Designing an antibody Fv against a DUF1801 protein

The target, a DUF1801 domain-containing protein from Dethiobacter alkaliphilus: MSKFETIDEYTQALDGWKLEAARKLDQLVLEVAPEAQRVMKWKQPTYEDHGLLCYFVAFKNHINFGFFRGTEIEDPNGLLEGSGDKMRHVKIKSTDDINDALKQLIAFALELNRNNNS

The starting Fv: VH: QVQLQQSGAELAKPGASVNLSCKASGYTETSQIVHWVKQRPGQGLEWIGYIFPSADVASYNQQFKDKATLTADKSSSTAYMQLSRLTYEDSSVYYCARSNIRDPDVGKAMDVWGTGTTVTVSS VL: DVLMTQIPLSLPVSLGDQASISCRSSQNLINSNGKIFLEWYLQKPGQSPKLLIYKVSNRFSGVPDRFSGSGSGTDFTLKISRVEAEDLGVYYCFQSSHYPFTFGSGTKLEIK

Folding the sequences together gives this model.
Amino acid sequence: MSKFETIDEYTQALDGWKLEAARKLDQLVLEVAPEAQRVMKWKQPTYEDHGLLCYFVAFKNHINFGFFRGTEIEDPNGLLEGSGDKMRHVKIKSTDDINDALKQLIAFALELNRNNNS
Amino acid sequence: QVQLQQSGAELAKPGASVNLSCKASGYTETSQIVHWVKQRPGQGLEWIGYIFPSADVASYNQQFKDKATLTADKSSSTAYMQLSRLTYEDSSVYYCARSNIRDPDVGKAMDVWGTGTTVTVSS
Amino acid sequence: DVLMTQIPLSLPVSLGDQASISCRSSQNLINSNGKIFLEWYLQKPGQSPKLLIYKVSNRFSGVPDRFSGSGSGTDFTLKISRVEAEDLGVYYCFQSSHYPFTFGSGTKLEIK
């Protein structure tokens, strides 16, 4: 299977609601982080701005939208899932899950990256 | 040092709306979260919610979701709260307070408070 | 919602006394990421609240060392080793471990 070299190539290979959702996710990330680098890493769409910011991965029935520093961001709507030490994700089941609550999480993650001191 | 300047006292009739403002001065960081807190006369404190001005996205205590609307103007470092469909129970002092999510120490704490805005709802 | 219960509601003291204020939460304040966010605020008469203690036991900048916070899980305490006149007012605990964030009912520290 040939690898996708760009997020656009990955996204264009999706169909149905997932194609629309992936486009909305890309647009939302760039709305929050207009200078983010859009790269393919680990065979998935990955966004970098002052470090690793977020990613998405499409599955048969959903998309995982993940945060590399997910344990450090505020989650007022309880959207974050996962059990790892650093990473969390939001499960996207329709385009309606791409909303202001998700935008808020992306914005928190960006501000954490801008304070990239440990 | 950082200061939060709140708008002046409001006198309003039942059913009206009021807009309260909270202007930050003394710093230029974009990592601020602005909280709003209600205090009825002689009573304790209630957390209304907060806004993250960098994203212009608010998060609410469910109790206030249909009462308060939080917005921000990042260019003027000003957060706003609109209170709608006022009743006598909305008569209170309303504080804004900030937290700095980039601060590795105090992070979530409300370390700077405004002086409060008194809203009086009267016929 | 997490209910924050403060004891006592009123604490009469003489200047120089020790004071101890208790705050109990209806749920464990360890959040889903293993962190506890419990704060103490003082509201002096006619003033806005001011931060004293954050993350259970850390004194905020400029807060005298006569103030100390402690506790874990659901039980938290603020202690003042020697009460001074400027310490009088209403003390609130506040949790930001779970949404919505909630204040305790307050403890009024006042002169006997």
């Amino acid at each position: 299977m040939s690898k996708f070299e760009t997020i656009d190539e990955y996204t264009q290979a999706l169909d149905g609601w997932k194609l629309e959702a992936a486009r909305k996710l890309d647009q939302l990330v760039l709305e929050v982080a207009p200078e983010a680098q859009r790269v393919m890493k680990w065979k998935q769409p990955t966004y970098e701005d002052h470090g690793l910011l977020c990613y998405f991965v499409a599955f048969k029935n959903h998309i995982n939208f993940g945060f590399f520093r997910g344990t450090e961001i505020e989650d007022p709507n309880g959207l974050l899932e996962g059990s790892g030490d650093k990473m969390r994700h939001v499960k996207i089941k329709s385009t309606d899950d791409i909303n202001d609550a998700l935008k808020q999480l992306i914005a928190f993650a960006l501000e954490l990256n801008r304070n990239n001191n440990s | 040092q950082v200061q939060l300047q709140q708008s002046g006292a409001e006198l309003a009739k039942p059913g009206a709306s009021v807009n309260l403002s909270c202007k930050a001065s003394g710093y230029t960081e974009t990592s601020q979260i602005v909280h709003w807190v209600k205090q009825r006369p002689g009573q304790g404190l209630e957390w209304i919610g907060y806004i993250f001005p960098s994203a212009d996205v608010a998060s609410y205590n469910q109790q206030f979701k249909d009462k308060a609307t939080l917005t921000a103007d990042k260019s003027s470092s000003t957060a706003y709260m609109q209170l709608s469909r006022l009743t006598y129970e909305d008569s209170s002092v309303y504080y804004c307070a900030r937290s700095n999510i980039r601060d590795p120490d105090v992070g979530k704490a409300m370390d700077v408070w405004g002086t409060g805005t008194t809203v009086t709802v009267s016929s | 919602d997490v209910l924050m219960t403060q004891i006592p509601l009123s604490l009469p003291v003489s200047l120089g006394d020790q004071a101890s204020i208790s705050c109990r939460s209806s749920q464990n304040l360890i959040n889903s990421n293993g962190k506890i966010f419990l704060e103490w605020y003082l509201q002096k008469p006619g003033q806005s609240p001011k931060l004293l203690i954050y993350k259970v036991s850390n004194r905020f900048s400029g807060v005298p060392d006569r103030f100390s916070g402690s506790g874990s899980g659901t039980d938290f305490t603020l202690k003042i080793s020697r009460v001074e006149a400027e310490d009088l007012g209403v003390y609130y605990c506040f949790q930001s471990s779970h949404y919505p964030f909630t204040f305790g009912s307050g403890t009024k520290l006042e002169i006997k």

Binder residues are marked HC (heavy chain) or LC (light chain) and numbered sequentially along each chain; unmarked residues are the target's. The site is a helix bearing Gln104, Phe108 and Glu111, plus a loop around Glu74 and Pro76. Initially, HC Ile33, Tyr50, Phe52 and Ile101 surround Phe108, while HC Arg102 and Lys108 form salt bridges with Glu111 and Glu74. All structures and binding changes here are computed, and none has been checked by experiment.

Q: What do HC p.Ser54Asn and LC p.Tyr99Ala do to the starting design?

A: The mutant ranks worse. Alanine cannot reproduce LC Tyr99's hydrogen bond to Glu74, while HC Ser54 only grazed Glu111. No reliable binding geometry emerges, so the cause is uncertain.

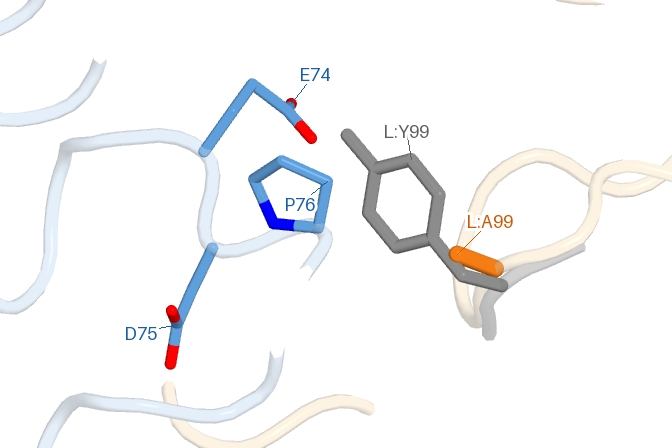
LC p.Tyr99Ala overlaid on the earlier pose near Glu74, Asp75 and Pro76, with the old side chain gray, the new orange and the target blue. Here and below, any dashes link polar atoms that lie close in one sampled model; some don't hold up in repeat predictions, and the text doesn't count them.

Q: How about HC p.Thr30Ala, HC p.Tyr50Trp and LC p.Ser32Gly?

A: They underperform badly in silico. HC Tyr50 lay against Phe108, where tryptophan may be too bulky; the other two residues were peripheral. The complex is too uncertain to confirm this.

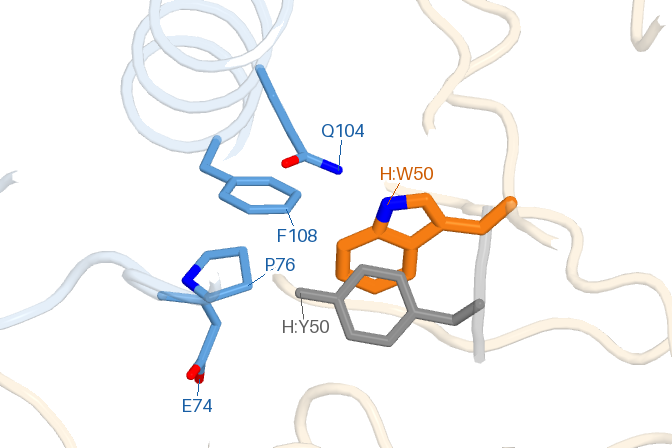
HC p.Tyr50Trp with Glu74, Pro76, Gln104 and Phe108.

Q: What follows from HC p.Phe52Leu and LC p.Asn31Lys?

A: This mutant ranks better and becomes the current lead. In CDR-H2, leucine keeps the hydrophobic contact with Ala107 and Phe108 but leaves Glu111, which gains a hydrogen bond from HC Ser31. LC Lys31 has no stable partner, and LC Asn33 loses its bond to Arg88. Neither mutation can be credited alone.

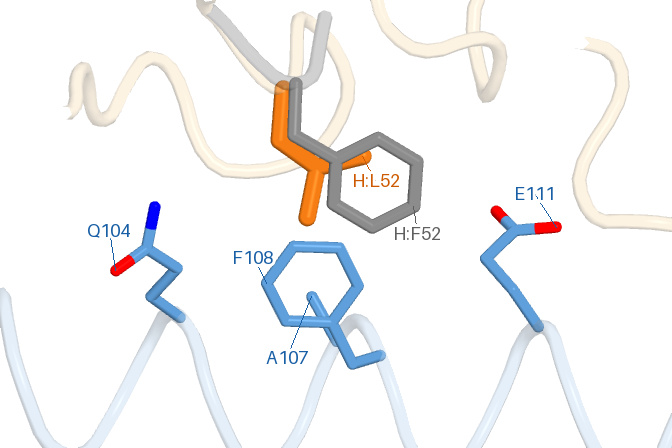
HC p.Phe52Leu with Gln104, Ala107, Phe108 and Glu111.

Q: What about HC p.Leu52Phe, LC p.Phe37Met and LC p.Tyr99Ala?

A: The mutant ranks far worse than the current lead and cannot be placed reliably. LC Phe37 had no lasting target contact, but removing LC Tyr99 sacrifices a hydrogen bond to Glu74, which may contribute.

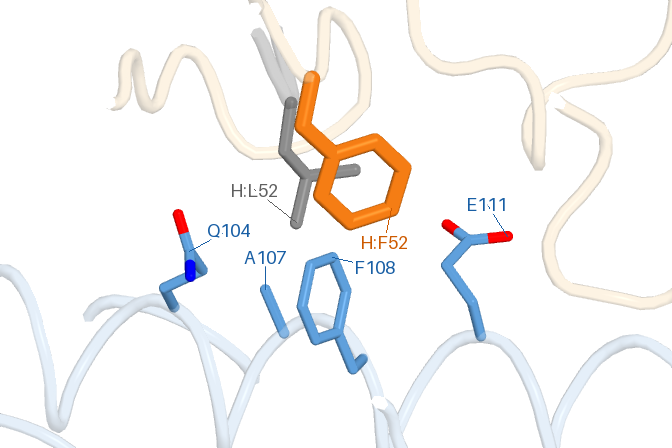
HC p.Leu52Phe with Gln104, Ala107, Phe108 and Glu111.

Q: And HC p.Ser31Trp with HC p.Leu52Phe?

A: They underperform by a wide margin in silico. A large indole replaces the CDR-H1 hydroxyl that bonded to Glu111. Crowding is plausible, though the modelled complex is unreliable.

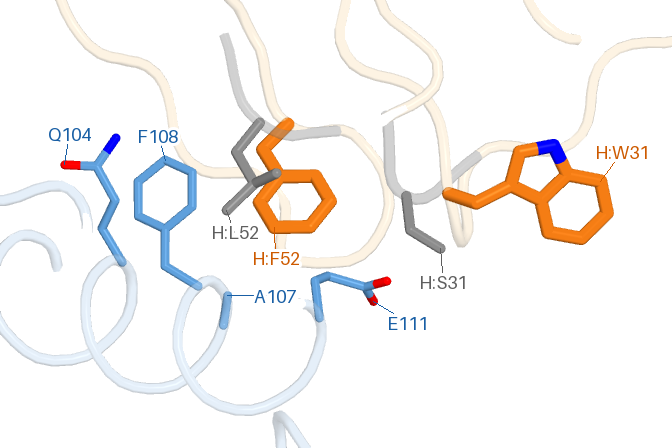
HC p.Ser31Trp and p.Leu52Phe with Gln104, Ala107, Phe108 and Glu111.

Q: How do HC p.Tyr50Ile, p.Val57Asn and p.Asp103Lys fare?

A: They rank much worse, with no trustworthy pose. The mutations remove a ring beside Phe108, make the valine against Asp100 and Gln104 polar, and reverse a charge near Asn115. Any could be responsible.

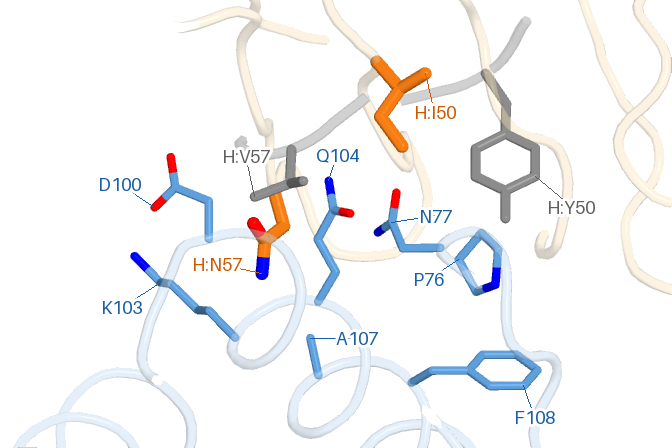
HC p.Tyr50Ile and p.Val57Asn with Pro76, Asp100, Gln104 and Phe108.

Q: What happens with HC p.Leu52Ile and p.Val57Asn?

A: The ranking is far worse, and the docking is uncertain. Isoleucine branches nearer the backbone and may fit Ala107 and Phe108 poorly. HC Asn57 appears in both this mutant and the previous one, hinting that valine suits that spot better.

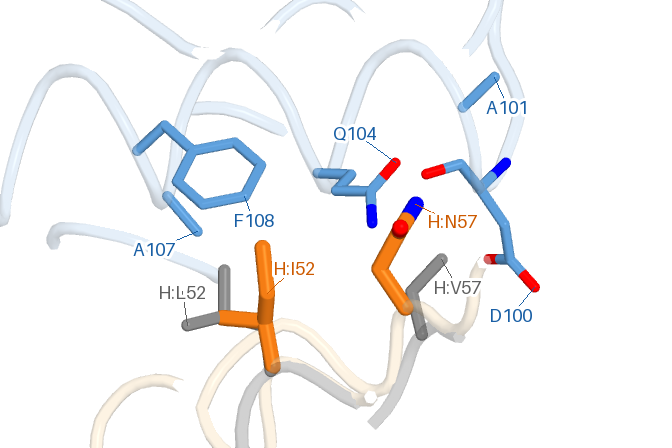
HC p.Leu52Ile and p.Val57Asn overlaid on the earlier pose near Asp100, Gln104, Ala107 and Phe108.

Q: What comes of HC p.Ile33Thr and p.Arg102Ile?

A: The pair underperforms heavily in silico. In CDR-H3, isoleucine still touches Glu111 but loses arginine's salt bridge and its contacts with Arg114 and Asn115. Polar HC Thr33 only brushes Phe108. These losses apparently outweigh any relief from parting two positive charges, HC Arg102 and Arg114.

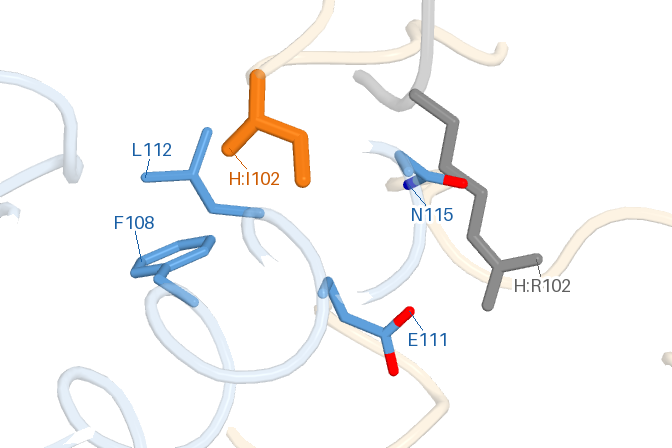
HC p.Arg102Ile near Phe108, Glu111, Leu112 and Asn115, with the old binder overlaid on the new pose.

Q: How about HC p.Ser31Ala, HC p.Leu52Tyr and LC p.Tyr99Arg?

A: This mutant ranks far worse. It removes the hydroxyls that bonded to Glu111 and Glu74 and adds one near hydrophobic Ala107 and Phe108. Arginine could in principle pair with Glu74, but no dependable structure shows that.

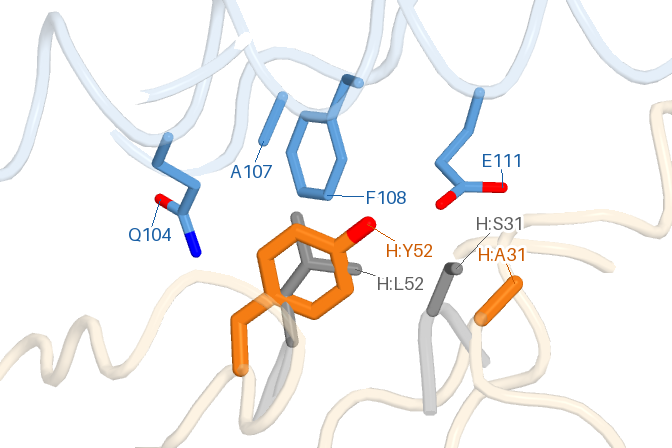
HC p.Ser31Ala and p.Leu52Tyr with Gln104, Ala107, Phe108 and Glu111.

Q: What do HC p.Leu52Phe, HC p.Lys108Leu and LC p.Tyr99Ala do?

A: They outperform the current lead in silico, and all are kept. The pose shifts. HC Leu108 gives up the Glu74 salt bridge but reaches Phe108, and HC Phe52 adds contact with Gln104. LC Ala99 trades its side-chain bond to Glu74 for a backbone-to-backbone hydrogen bond with Pro76. HC Tyr50 leaves Phe108 to bond with Gln104, HC Pro104 meets Leu112, and LC Lys31 bonds to the Asp75 backbone.

Two of these mutations fared badly earlier alongside LC p.Phe37Met, with HC Lys108 still present. That suggests the leucine helps make the new arrangement possible.

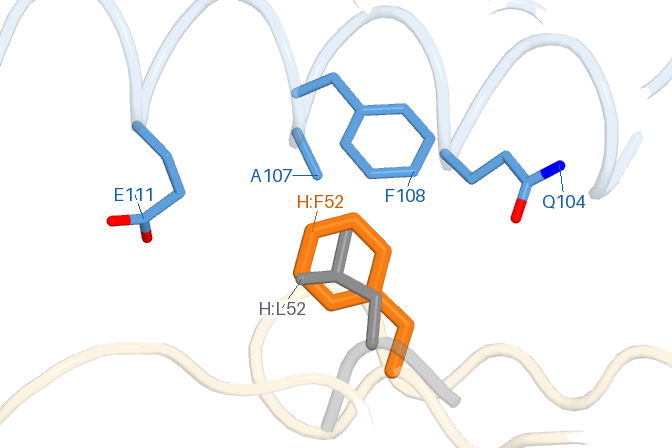
HC p.Leu52Phe with Gln104, Ala107, Phe108 and Glu111.

Q: What is the effect of HC p.Ala55Gly and LC p.Ser32Thr?

A: The mutant ranks much worse. HC Ala55's backbone hydrogen bond to Lys103 disappears, perhaps because glycine loosens CDR-H2, and contacts with Asp100 and Leu112 go too. LC Thr32 stays marginal, skimming Leu80.

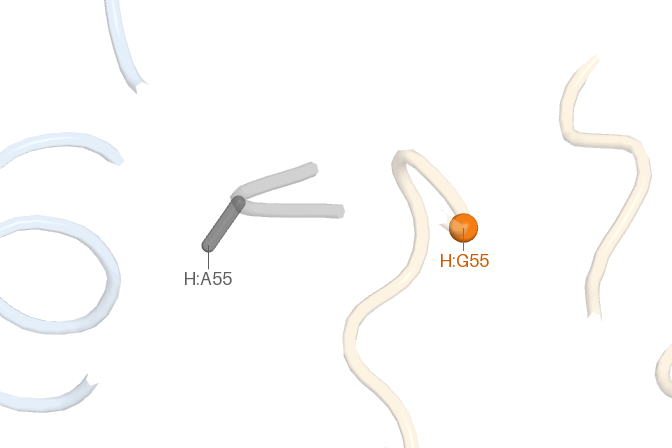
HC p.Ala55Gly, with the old binder overlaid on the new pose and no target residue near enough to draw.

Q: And HC p.Leu108His with LC p.Ser97Leu?

A: They underperform sharply in silico. The more polar histidine keeps Glu74 but loses Phe108, and LC Leu97 reaches Asp75 and Pro76 no better than serine did. New hydrogen bonds elsewhere do not compensate, consistent with hydrophobic cover of Phe108 mattering.

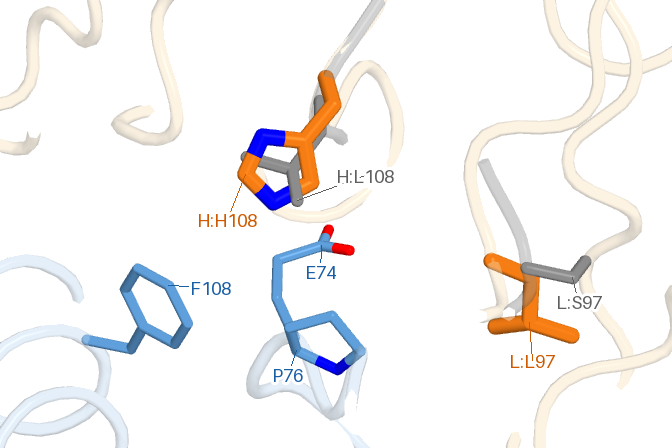
HC p.Leu108His and LC p.Ser97Leu with Glu74, Pro76 and Phe108.

Q: What about HC p.Phe52Leu and p.Ser54Val?

A: The ranking is about level, and the current lead stays. Leucine holds Gln104 and Phe108 but releases Ala107, which HC Val54 lightly touches. Either hydrophobic residue seems workable at HC 52.

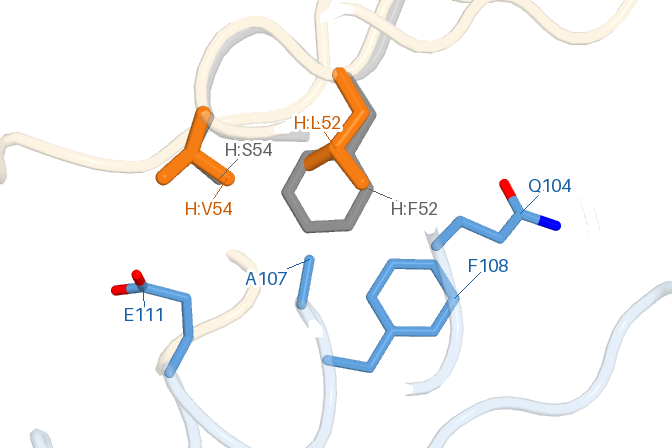
HC p.Phe52Leu and p.Ser54Val with Gln104, Ala107, Phe108 and Glu111.

Q: How do HC p.Tyr50Asn, p.Phe52Tyr and p.Ala55Trp fare?

A: They rank far worse, and no convincing complex forms in the model. Asparagine may be too short to replace HC Tyr50's bond to Gln104, while the two larger residues may crowd the helix near Lys103 and Ala107.

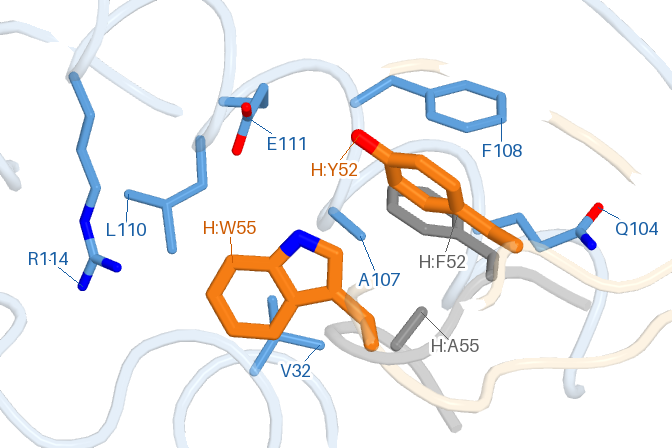
HC p.Phe52Tyr and p.Ala55Trp with Gln104, Ala107, Phe108 and Glu111.

Q: What follows from HC p.Ile101Val and LC p.Phe37Met?

A: The mutant ranks better and becomes the current lead. HC Ile101 was touching Glu111 alone; the shorter valine also meets Phe108, possibly by settling closer. LC Met37 drops phenylalanine's faint contact with Glu74. Their shares cannot be separated.

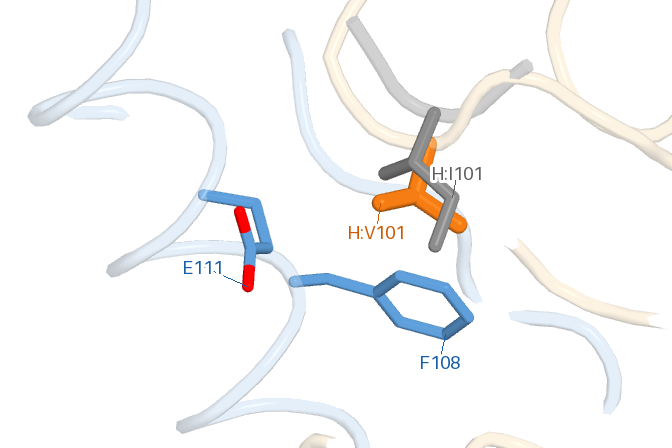
HC p.Ile101Val with Phe108 and Glu111.

Q: What do HC p.Pro53Ala and LC p.His98Tyr do?

A: They rank about the same and are not adopted. HC 53 stays clear of the target with either residue, and LC Tyr98 merely grazes Pro76 and Gly78. LC Lys31 gains contact with Asp75, to no evident benefit.

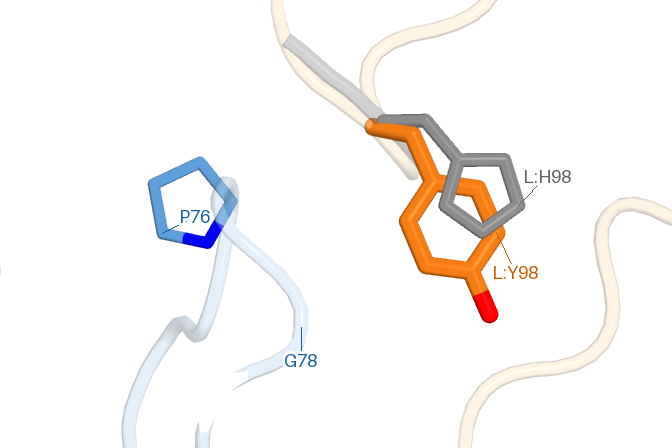
LC p.His98Tyr with Pro76 and Gly78.

Q: What if HC p.Ile33Val joins HC p.Pro53Ala and LC p.His98Tyr?

A: This mutant outperforms the current lead in silico and is adopted. Since the other two mutations were neutral together, valine appears decisive in this background. It touches Phe108 less than isoleucine did, while neighboring HC Gln32 gains contact with Glu111. The smaller side chain may ease the fit, though the contacts do not fully explain the gain.

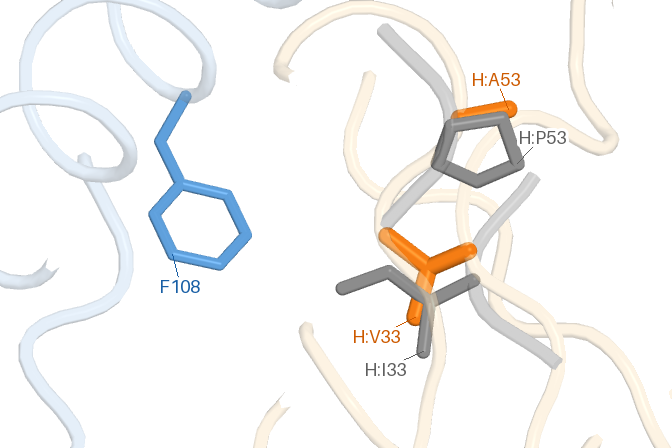
HC p.Ile33Val and p.Pro53Ala with Phe108.

That mutant is the best overall and ranks far better than the start, with a confidently predicted interface. It carries HC p.Ile33Val, p.Pro53Ala, p.Ile101Val and p.Lys108Leu, and LC p.Asn31Lys, p.Phe37Met, p.His98Tyr and p.Tyr99Ala.

Its sequence: VH: QVQLQQSGAELAKPGASVNLSCKASGYTETSQVVHWVKQRPGQGLEWIGYIFASADVASYNQQFKDKATLTADKSSSTAYMQLSRLTYEDSSVYYCARSNVRDPDVGLAMDVWGTGTTVTVSS VL: DVLMTQIPLSLPVSLGDQASISCRSSQNLIKSNGKIMLEWYLQKPGQSPKLLIYKVSNRFSGVPDRFSGSGSGTDFTLKISRVEAEDLGVYYCFQSSYAPFTFGSGTKLEIK

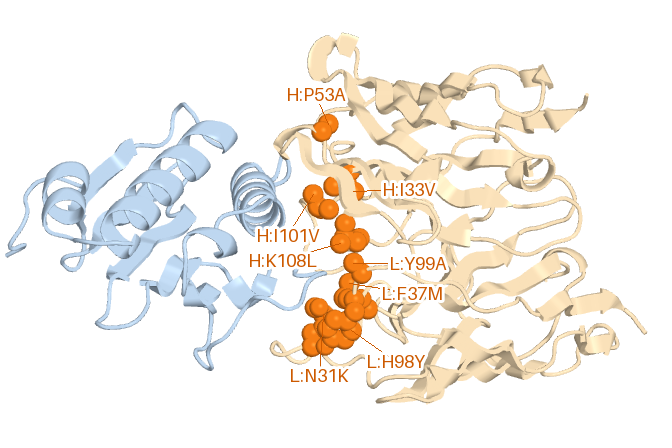
The final complex, with the target pale blue, the binder pale orange and side chains differing from the start as orange spheres.

For this target, the predictions favor hydrophobic side chains around Phe108: phenylalanine or leucine at HC 52, valine at HC 101 and leucine at HC 108, with a compact valine nearby at HC 33. Along the same helix, they favor HC Arg102 paired with Glu111, HC Tyr50 bonded to Gln104, HC Ala55 holding Lys103 through its backbone, and HC Val57 against Asp100 and Gln104. The target's loop is held by backbone hydrogen bonds, from LC Lys31 to Asp75 and from a small LC Ala99 to Pro76, the latter seen only in the shifted pose with HC Leu108.

The predictions disfavor more polar replacements around Phe108 or at HC 57, tryptophan at HC 31, 50 or 55, glycine at HC 55, and loss of HC Arg102. These mutations all came in combinations, so each warning is tentative.